The target is KLLA0A02431p, a protein from the yeast Kluyveromyces; the sequence shown may be only one domain of it.

Target sequence: MDIDWESAHHELLQFLIHEVKEYLSFDPNSTFYALALDIEFDHLRVSIALNTIAKHERILKQYYLGDETNSEEKFDIKYNTGDWEDGIFANKFLVDSETFDNFTRVASDEQVESVNAKFRATAWSVLKKFVDTNEYESIPKVRPFVAFVIDHDEEVEDALRLAKEAGTSEL

Starting binder, a minibinder of 82 residues: MEELIEFLERFFPPSKRRRIIRRFRAGERLVEEAEREEGRLSEDEAVELILDALSPYLERYLSEEDAEKVEELVRRYIRSER

The two are predicted to dock like this:
Amino acid sequence: MDIDWESAHHELLQFLIHEVKEYLSFDPNSTFYALALDIEFDHLRVSIALNTIAKHERILKQYYLGDETNSEEKFDIKYNTGDWEDGIFANKFLVDSETFDNFTRVASDEQVESVNAKFRATAWSVLKKFVDTNEYESIPKVRPFVAFVIDHDEEVEDALRLAKEAGTSEL
Amino acid sequence: MEELIEFLERFFPPSKRRRIIRRFRAGERLVEEAEREEGRLSEDEAVELILDALSPYLERYLSEEDAEKVEELVRRYIRSER
């Protein structure tokens, strides 16, 4: 499986620009506290998610007994895209399923890790570029605002530390 | 319940596993509330309510096969509670 990571970066950046612009045109009244690239190595999926304080508080109340959940756990829930109500609004796969399935059938562990590392690095590089765009600036924001990359294997704390290092987190 | 936790350990870090269990318990509360008001739910209805509470984790992060395994474990749990 040969991925042109420079082309993937460009395609992902255009995907972010297009989809965020489209999403905001259909949801003009919301303000957001966070933007996430929710990534999945399986088929190299990148998902875009936004969340609002109101949605976060509804999830806390509905599933987590809001007042009975400690501050550390609340922070974890707040920035975990799995707990964002209808937060993911767009998806992109960098490779078709046949190509990916063929790769995983024959690839060594080292080959899988190399592709995964490049995939993650590309997602972060794209996010760093995206936060400098007009489309990012156009997101109505509640401050502090956080933009980050995360997948299901990551703890929120680790993803947010990387976002601070990348300069995409106001936390 | 131990079987479900053991299965989830393969896929999720501890914090996400704790959140999945909290969502499971929220689903159980919905089943209990419905049964108090409307009478006993079928096994399928009870399982569906619990899976709905888990759905972001099943749909976003598990293969179809692994999500089906979670459903089977939830169903076995419901059977054991009845």
């Amino acid at each position: 499986m040969d991925i042109d990571w420079e082309s993937a970066h460009h395609e992902l950046l255009q995907f972010l620009i297009h989809e965020v612009k489209e999403y905001l045109s259909f949801d003009p009244n919301s303000t957001f506290y966070a933007l996430a690239l929710d990534i999945e190595f399986d088929h190299l999926r990148v998902s875009i998610a936004l969340n609002t304080i109101a949605k976060h508080e509804r999830i806390l109340k509905q599933y987590y007994l809001g007042d009975e959940t400690n501050s550390e756990e609340k922070f974890d829930i707040k920035y975990n895209t799995g707990d964002w109500e209808d937060g993911i609004f767009a998806n992109k796969f960098l490779v078709d399923s046949e190509t990916f399935d063929n790769f995983t059938r024959v690839a060594s562990d080292e080959q899988v890790e190399s592709v995964n590392a490049k995939f993650r690095a590309t997602a972060w590089s794209v996010l760093k570029k995206f936060v400098d765009t007009n489309e990012y600036e156009s997101i109505p924001k509640v401050r502090p605002f956080v933009a980050f990359v995360i997948d299901h294997d990551e703890e929120v704390e680790d993803a947010l530390r990387l976002a601070k290092e990348a300069g995409t987190s106001e936390l | 319940m131990e079987e479900l936790i053991e299965f989830l350990e393969r896929f999720f870090p501890p914090s996400k596993r704790r959140r999945i269990i909290r969502r499971f318990r929220a689903g159980e509360r919905l089943v209990e509330e419905a049964e108090r008001e409307e009478g006993r739910l079928s096994e399928d209805e009870a399982v569906e309510l619990i899976l709905d509470a888990l759905s972001p984790y099943l749909e976003r992060y598990l293969s179809e096969e692994d999500a089906e395994k979670v459903e089977e474990l939830v169903r076995r749990y419901i059977r054991s509670e009845r």

Every gain, loss or lack of change reported here is a computed estimate, as are the structures; none of it is measured.

Trial 1: The first incumbent, meaning the best design so far, is the starting binder. Arg23 lies on its second helix. Is R23N an upgrade?

Result: No, a large downgrade is predicted, and the incumbent stays. The binder's Arg23 lies against target Tyr63 and Tyr64, hydrogen-bonds to Tyr64 and forms a salt bridge with target Asp83. With Asn23 the prediction no longer settles on a reliable placement, so no new contacts can be read. A likely reason is that Asn is shorter and uncharged, so it cannot replace the salt bridge.

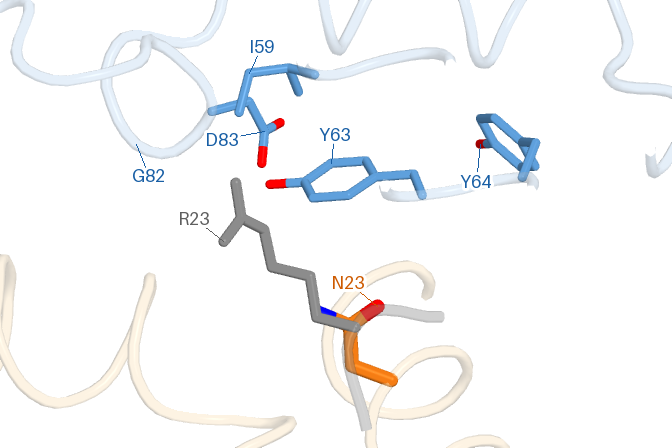
Close-up of R23N, with the old side chain in gray, the new one in orange and target residues, including Tyr63, Tyr64 and Asp83, in blue. Dashes in these pictures mark polar contacts in a single prediction; the text goes by what most predictions agree on, which may be fewer bonds.

Trial 2: Lys16 sits near the start of the binder's second helix. Determine whether the K16E variant retains, exceeds, or falls short of the binding of the incumbent.

Result: It is predicted to fall short, so Lys16 stays. In the incumbent, this lysine rests on target His152 and its side chain hydrogen-bonds to the backbone of target Glu154. The glutamate variant yields no dependable pose. The substitution reverses the charge beside an acidic stretch of the target (Asp151, Asp153, Glu154, Glu155), so repulsion is a plausible cause.

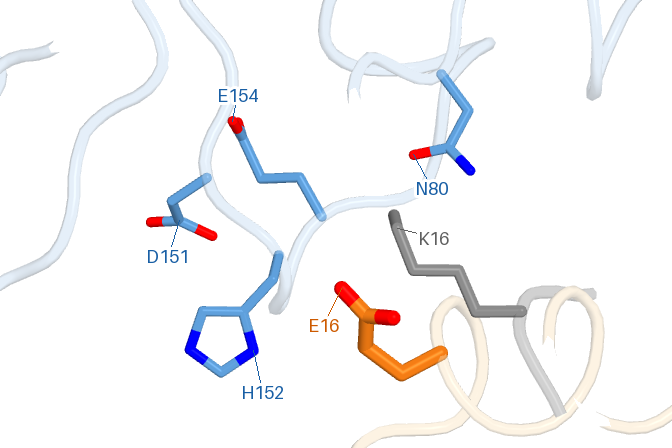
Close-up of K16E, with target residues Asn80, Asp151, His152 and Glu154.

Trial 3: Position 23 comes up again, this time with an aromatic residue. Does R23Y strengthen the binding of the binder to the target?

Result: No, binding is expected to get weaker, and the incumbent is unchanged. Arg23 combines contact with the rings of target Tyr63 and Tyr64 with a salt bridge to target Asp83. Tyrosine could in principle offer a ring and a hydroxyl, but it has no positive charge for Asp83, which may be why it loses out. The complex is not predicted with confidence, so its actual contacts remain unknown.

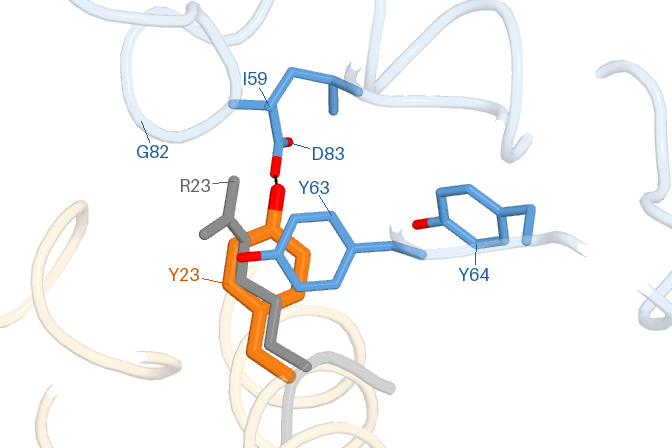
Close-up of R23Y, with target residues Tyr63, Tyr64 and Asp83 among those drawn.

Trial 4: Lysine keeps the positive charge at position 23. How would you describe the impact of R23K on binding?

Result: Negative, most likely, by the computed ranking; Arg23 remains in the incumbent. The arginine's contacts with target Tyr63, Tyr64 and Asp83 are again the ones at stake, and again the variant has no trustworthy pose. Since lysine carries the same charge, charge alone does not seem to be enough here. Arginine's larger, flatter end group, which can make more hydrogen bonds, probably matters too.

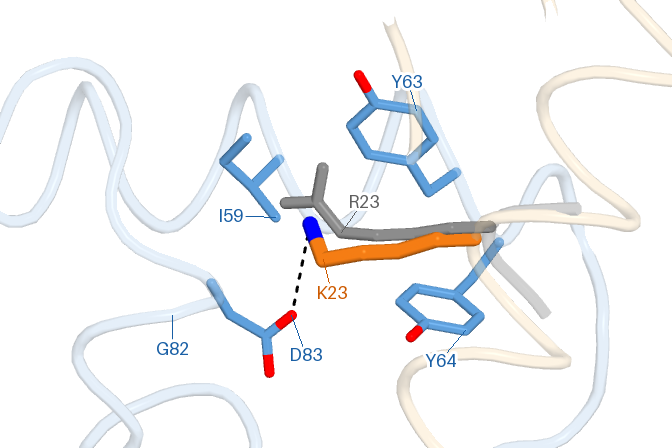
Close-up of R23K, with target residues Ile59, Tyr63, Tyr64, Gly82 and Asp83.

Trial 5: Arg60 is on the binder's third helix. Does R60E make this binder a better binder?

Result: No, a worse one, according to the prediction, and the incumbent holds. In the starting design, the side chain of Arg60 lies against target Ile88, while the binder's own backbone at this position hydrogen-bonds to target Arg45. With Glu60 the predicted placement becomes unreliable. Target Asp38, Asp86 and Asp83 make this part of the surface rather acidic, so a negative side chain is probably unwelcome.

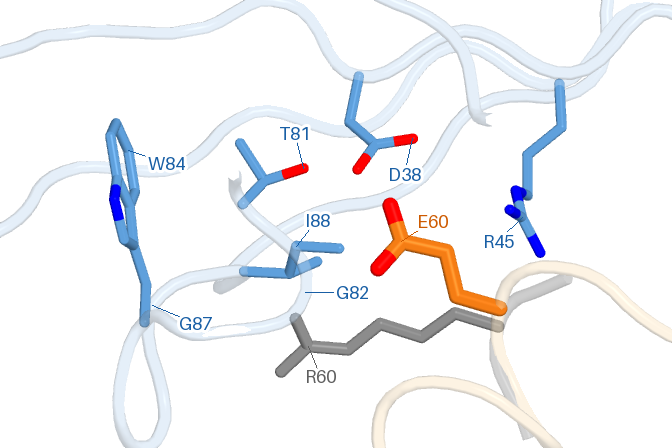
Close-up of R60E, laid onto the earlier design's pose, with target residues Asp38, Arg45, Thr81 and Ile88 among those drawn.

Trial 6: Glutamine is longer than asparagine but also neutral. Does R23Q improve complementarity at the interface with the target?

Result: No, binding worsens, and by a large margin in the prediction. The incumbent keeps Arg23, with its salt bridge to target Asp83 and its contacts with target Tyr63 and Tyr64. Glutamine can form hydrogen bonds but not a salt bridge, and that missing charge is the likeliest weakness. No firm binding arrangement emerges, so the contacts of Gln23 cannot be described.

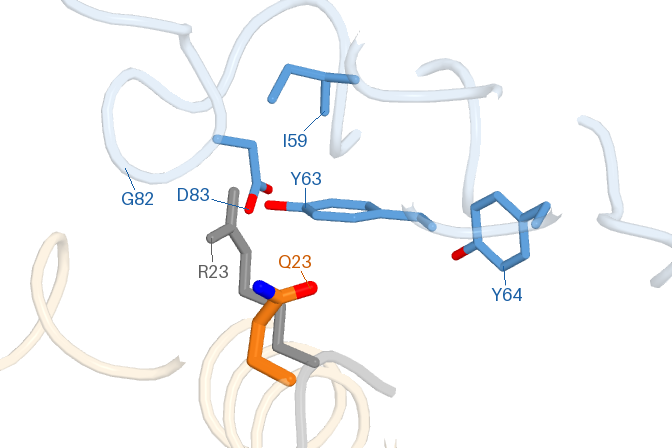
Close-up of R23Q, with target residues Tyr63, Tyr64, Gly82 and Asp83 among those drawn.

Trial 7: Leu30 is near the end of the binder's second helix. Is L30F an upgrade?

Result: Yes, an upgrade is predicted, and L30F is carried forward. Leu30 has no steady contact with the target, whereas Phe30 lies against target Tyr63. The neighboring binder residue Arg29 also gains a side-chain hydrogen bond to the backbone of target Gln62. The probable benefit is simple: a larger aromatic side chain reaches a target ring that leucine leaves alone.

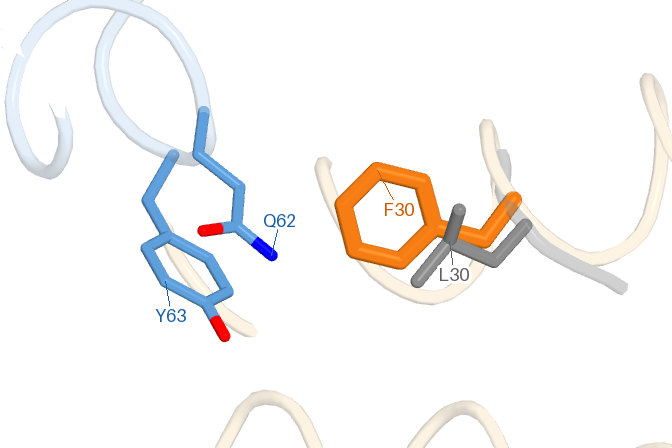
Close-up of L30F, with target residues Gln62 and Tyr63.

Trial 8: The incumbent now carries L30F. Arg22 is on the same helix. Determine whether the R22L variant retains, exceeds, or falls short of the binding of the incumbent.

Result: It exceeds it, by prediction, and R22L joins L30F in the new incumbent. Arg22 makes a salt bridge with target Glu73, hydrogen bonds to Thr69 and the backbone of Tyr64, and contact with the Tyr64 side chain. Leu22 keeps only the contact with Tyr64. Meanwhile, the binder's Arg18 picks up a salt bridge with Glu73, and Lys16 exchanges its contacts with target His152 for a salt bridge with Glu155. Perhaps a nonpolar residue suits the Tyr64 ring while Arg18 takes over the charge pairing.

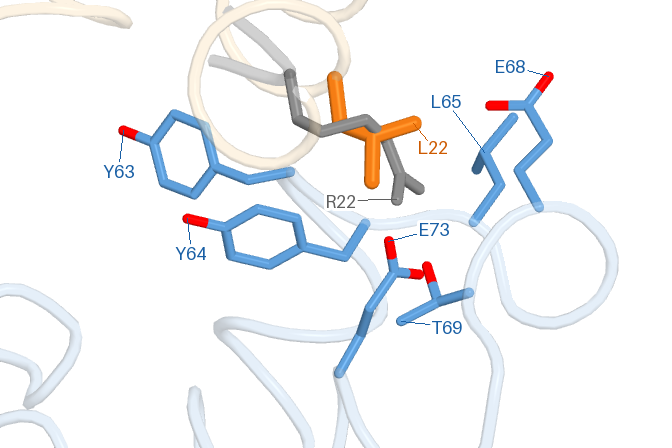
Close-up of R22L, with target residues Tyr64, Thr69 and Glu73 among those drawn.

Trial 9: Arg29, also on the second helix, is replaced by another positively charged residue. Does R29K strengthen the binding of the binder to the target?

Result: No, binding is predicted to stay about the same, and Arg29 is kept. The arginine hydrogen-bonds to the backbone of target Gln62 and rests on target Leu65. Lys29 loses that hydrogen bond and has only marginal contact with Leu65, and the binder's Pro56 drops its contact with target Gly82. As these losses cost little in the ranking, the contacts at position 29 are probably minor ones.

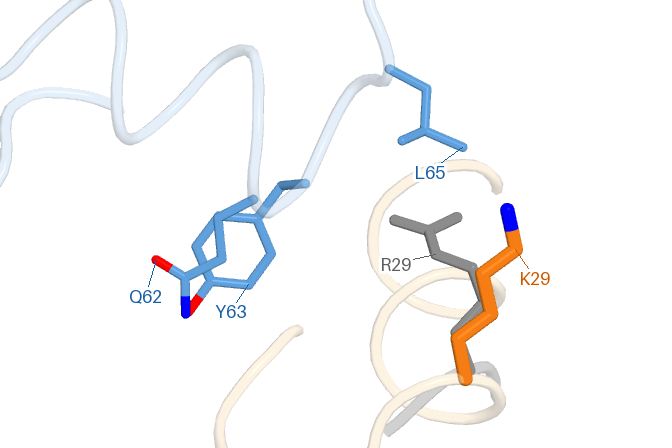
Close-up of R29K, with target residues Gln62, Tyr63 and Leu65.

Trial 10: Position 23 is now tried with a purely nonpolar ring. How would you describe the impact of R23F on binding?

Result: Strongly negative, most likely, as computed; the incumbent is retained. Arg23 still holds target Asp83 through a salt bridge and target Tyr64 through a hydrogen bond, besides lying against Tyr63 and Tyr64. Phenylalanine can do neither of the polar jobs, which plausibly outweighs any attraction between rings. The predicted complex is too uncertain to show where Phe23 goes.

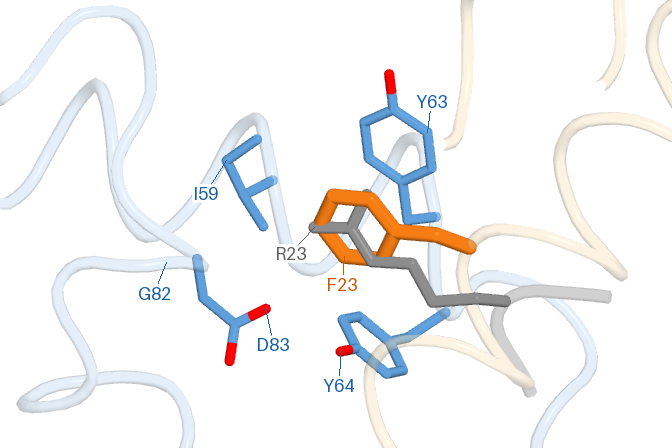
Close-up of R23F, with target residues Tyr63, Tyr64 and Asp83 among those drawn.

Trial 11: Attention returns to the third helix. Does R60Y make this binder a better binder?

Result: No, a worse one is predicted, and Arg60 stays. In this incumbent, Arg60 forms a salt bridge with target Asp38, hydrogen-bonds to target Thr81 and touches target His152. Tyr60 keeps a hydrogen bond to Asp38 and contact with His152, and adds contact with Gly82. It loses the bond to Thr81, however, and the neighboring binder residue Tyr61 loses its hydrogen bond to the backbone of His152. A neutral residue facing Asp38 is probably a poorer partner than a positive one.

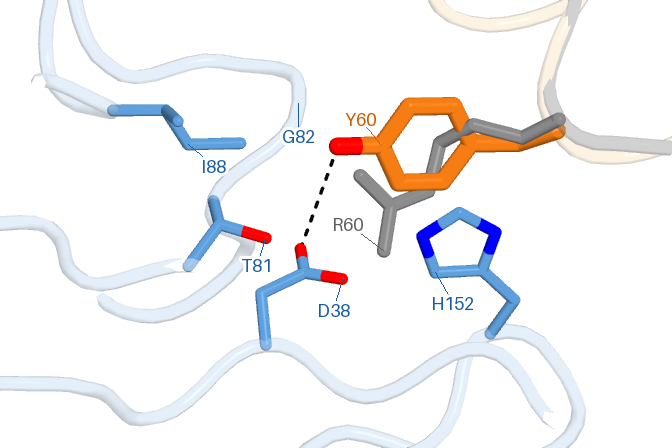
Close-up of R60Y, with target residues Asp38, Thr81, Gly82, Ile88 and His152.

Trial 12: The phenylalanine carried at position 30 is replaced by an acidic residue. Does F30E improve complementarity at the interface with the target?

Result: No, binding worsens in the prediction, and Phe30 remains. Phe30 lies against target Gln62 and Tyr63; Glu30 makes only slight contact with either. Binder residue Arg29 also loses its hydrogen bond to the backbone of Gln62. A small charged group likely covers the Tyr63 ring less well than an aromatic one does.

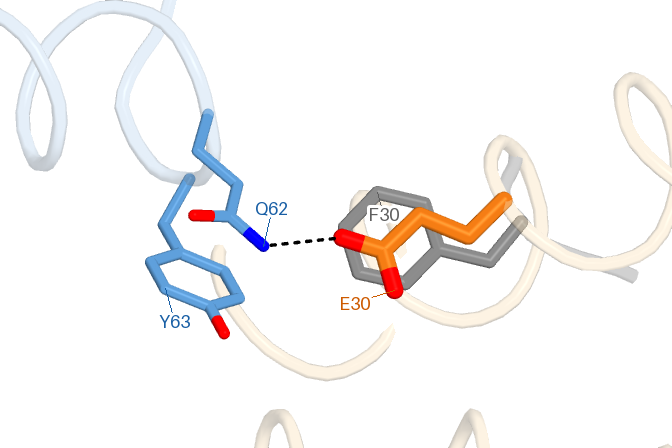
Close-up of F30E, with target residues Gln62 and Tyr63.

Trial 13: The incumbent still carries L30F and R22L. Arg19 is on the second helix. Is R19N an upgrade?

Result: Yes, an upgrade is predicted, and R19N is added to the incumbent. Arg19 has salt bridges with target Asp76 and Asp83 and lies against Tyr64, Asp76 and Ile77. Asn19 swaps these for hydrogen bonds to Asp83 and the backbone of Asp76, keeping contact with Tyr64. The whole pose shifts: the binder's Phe12 gains contact with target His152, and Pro13 with Asp153 and Glu155, while Lys16, Arg18 and Arg29 each lose a polar contact. These mixed changes do not clearly explain the gain.

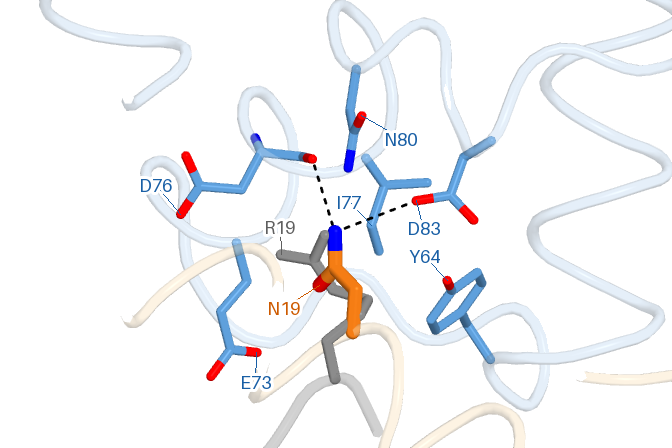
Close-up of R19N, with target residues Tyr64, Asp76, Ile77 and Asp83 among those drawn.

Trial 14: The new asparagine is itself replaced by a large aromatic residue. Determine whether the N19Y variant retains, exceeds, or falls short of the binding of the incumbent.

Result: It falls far short, by the computed ranking, and Asn19 is kept. Asn19 is held by hydrogen bonds to target Asp83 and the backbone of target Asp76, alongside its contact with Tyr64. Tyrosine gives no pose that can be trusted. Its bulky ring may simply be hard to accommodate where the compact, polar asparagine fits.

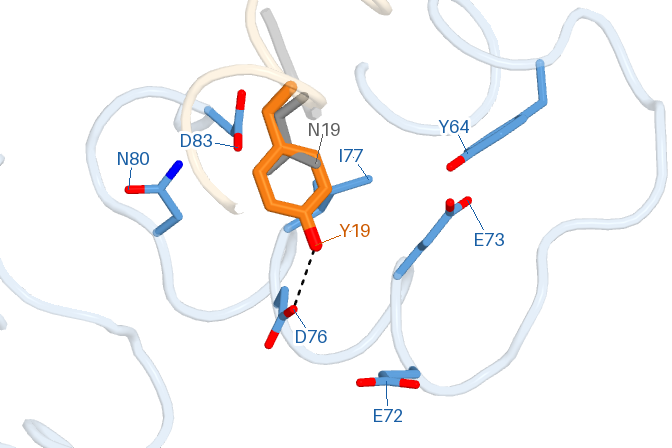
Close-up of N19Y, with target residues Tyr64, Asp76, Ile77 and Asp83 among those drawn.

Trial 15: Leu22 gives way to a larger nonpolar residue. Does L22F strengthen the binding of the binder to the target?

Result: No, binding is expected to stay about the same, so Leu22 remains. Both side chains rest on target Tyr64, and no other contact changes. Either nonpolar residue seems to serve here, and the extra size of the ring brings no visible advantage.

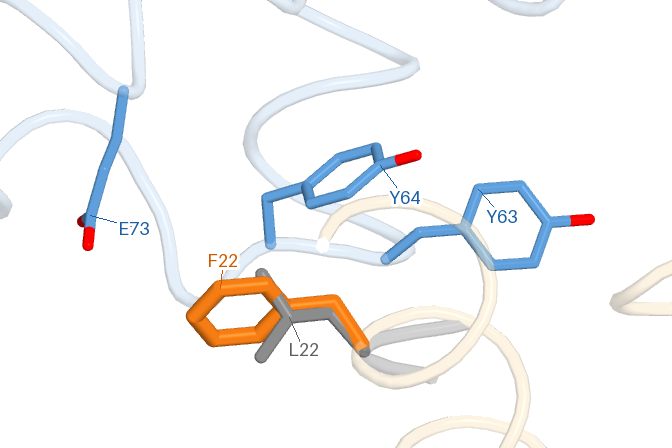
Close-up of L22F, with target residues Tyr63, Tyr64 and Glu73.

Trial 16: R23N is tested once more, now beside L30F, R22L and R19N. How would you describe the impact of R23N on binding?

Result: Strongly negative, most likely, in this background as in the starting one; the incumbent stands. Arg23 has the same contacts as before, with target Tyr63, Tyr64 and Asp83, and Asn23 again leaves the complex without a confident placement. The loss of the positive charge remains the likely problem, and the three accumulated substitutions do not compensate for it.

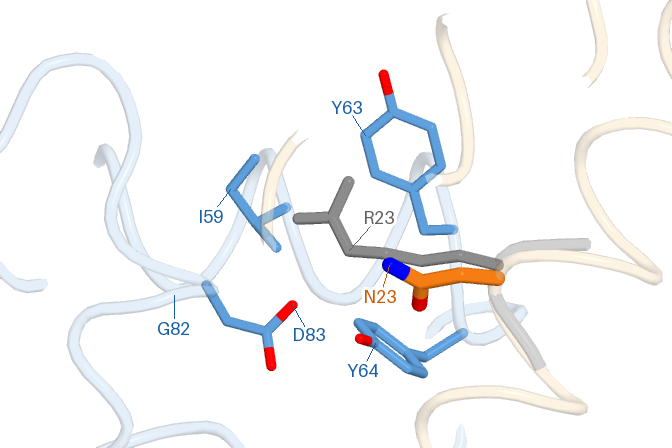
Close-up of R23N, laid onto the earlier design's pose, with target residues Tyr63, Tyr64 and Asp83 among those drawn.

Trial 17: Position 16 now receives a nonpolar ring. Does K16F make this binder a better binder?

Result: No, a much worse one is predicted, and Lys16 stays. In this incumbent, the lysine side chain hydrogen-bonds to the backbone of target Asp151, His152 and Glu154, and it also touches Asn80 and His152. Phenylalanine cannot form side-chain hydrogen bonds, which probably leaves those backbone groups without a partner. The prediction offers no settled alternative arrangement.

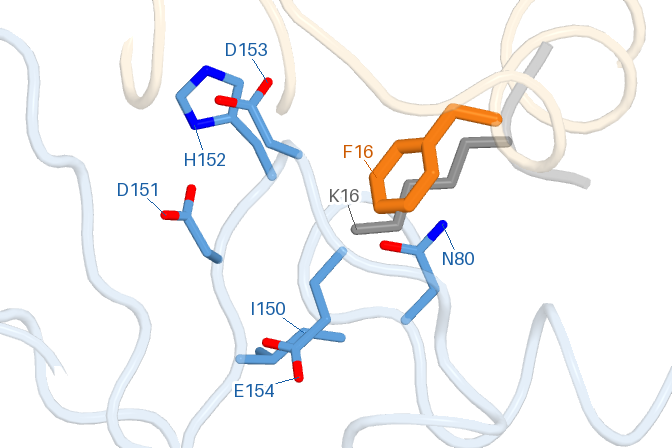
Close-up of K16F, with target residues Asn80, Asp151, His152 and Glu154 among those drawn.

Trial 18: The last trial puts a flexible, nonpolar residue on the third helix. Does R60M improve complementarity at the interface with the target?

Result: No, binding worsens by prediction, and Arg60 is retained. The side chain of Arg60 hydrogen-bonds to the backbone of target Thr81 and Trp84. Met60 loses both bonds and touches target Ile88 instead, although the binder's backbone here still bonds to target Arg45. Nearby, Arg23 trades its contacts with Tyr64 for a hydrogen bond to Tyr63. The missing polar contacts are the likeliest cost.

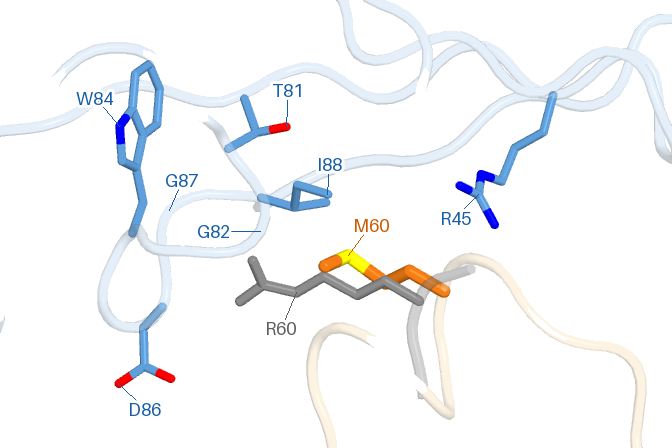
Close-up of R60M, with target residues Arg45, Thr81, Trp84 and Ile88 among those drawn.

The overall best is therefore the incumbent from trial 13, which carries L30F, R22L and R19N and is predicted to be far better than the starting binder.

Final design: MEELIEFLERFFPPSKRRNIILRFRAGERFVEEAEREEGRLSEDEAVELILDALSPYLERYLSEEDAEKVEELVRRYIRSER

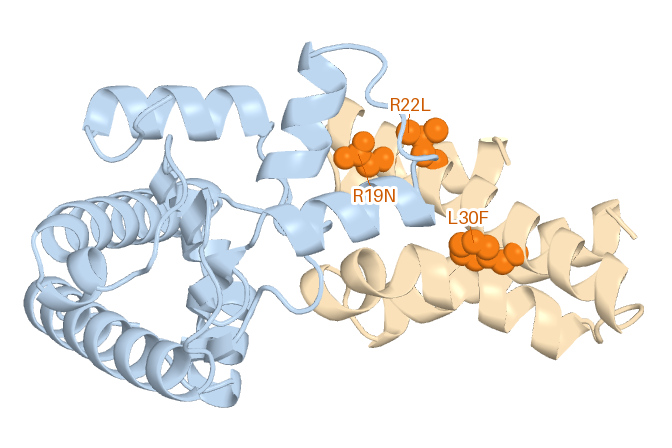
The whole final complex, with the target in pale blue, the binder in pale orange and the side chains that differ from the start as orange spheres.

What does this target want from a binder? The predictions favor a second helix that meets target Tyr63 and Tyr64 with a mix of nonpolar and positively charged side chains. Position 23 is the strictest: it favors arginine, and Asn, Gln, Lys, Tyr and Phe all rank lower, so neither charge nor a ring is enough alone. Position 22 favors a nonpolar residue against Tyr64, with Leu and Phe about equal. Position 30 favors phenylalanine against Tyr63, over both Leu and Glu.

Position 19 favors compact, polar asparagine over arginine, though the reason is unclear, and tyrosine is best avoided there. Position 16 favors lysine, which reaches the backbone around His152; Glu and Phe both fare worse. On the third helix, position 60 favors arginine, near Asp38 and the backbone of Thr81 and Trp84, over Glu, Tyr and Met. Position 29 tolerates either Arg or Lys.

In general, the predictions advise against acidic side chains at positions 16, 30 and 60, and against giving up the arginine at 23 for a partial substitute. Binder residues Tyr57 and Tyr61 also make polar contacts with the target, but no trial changes them, so their importance remains untested.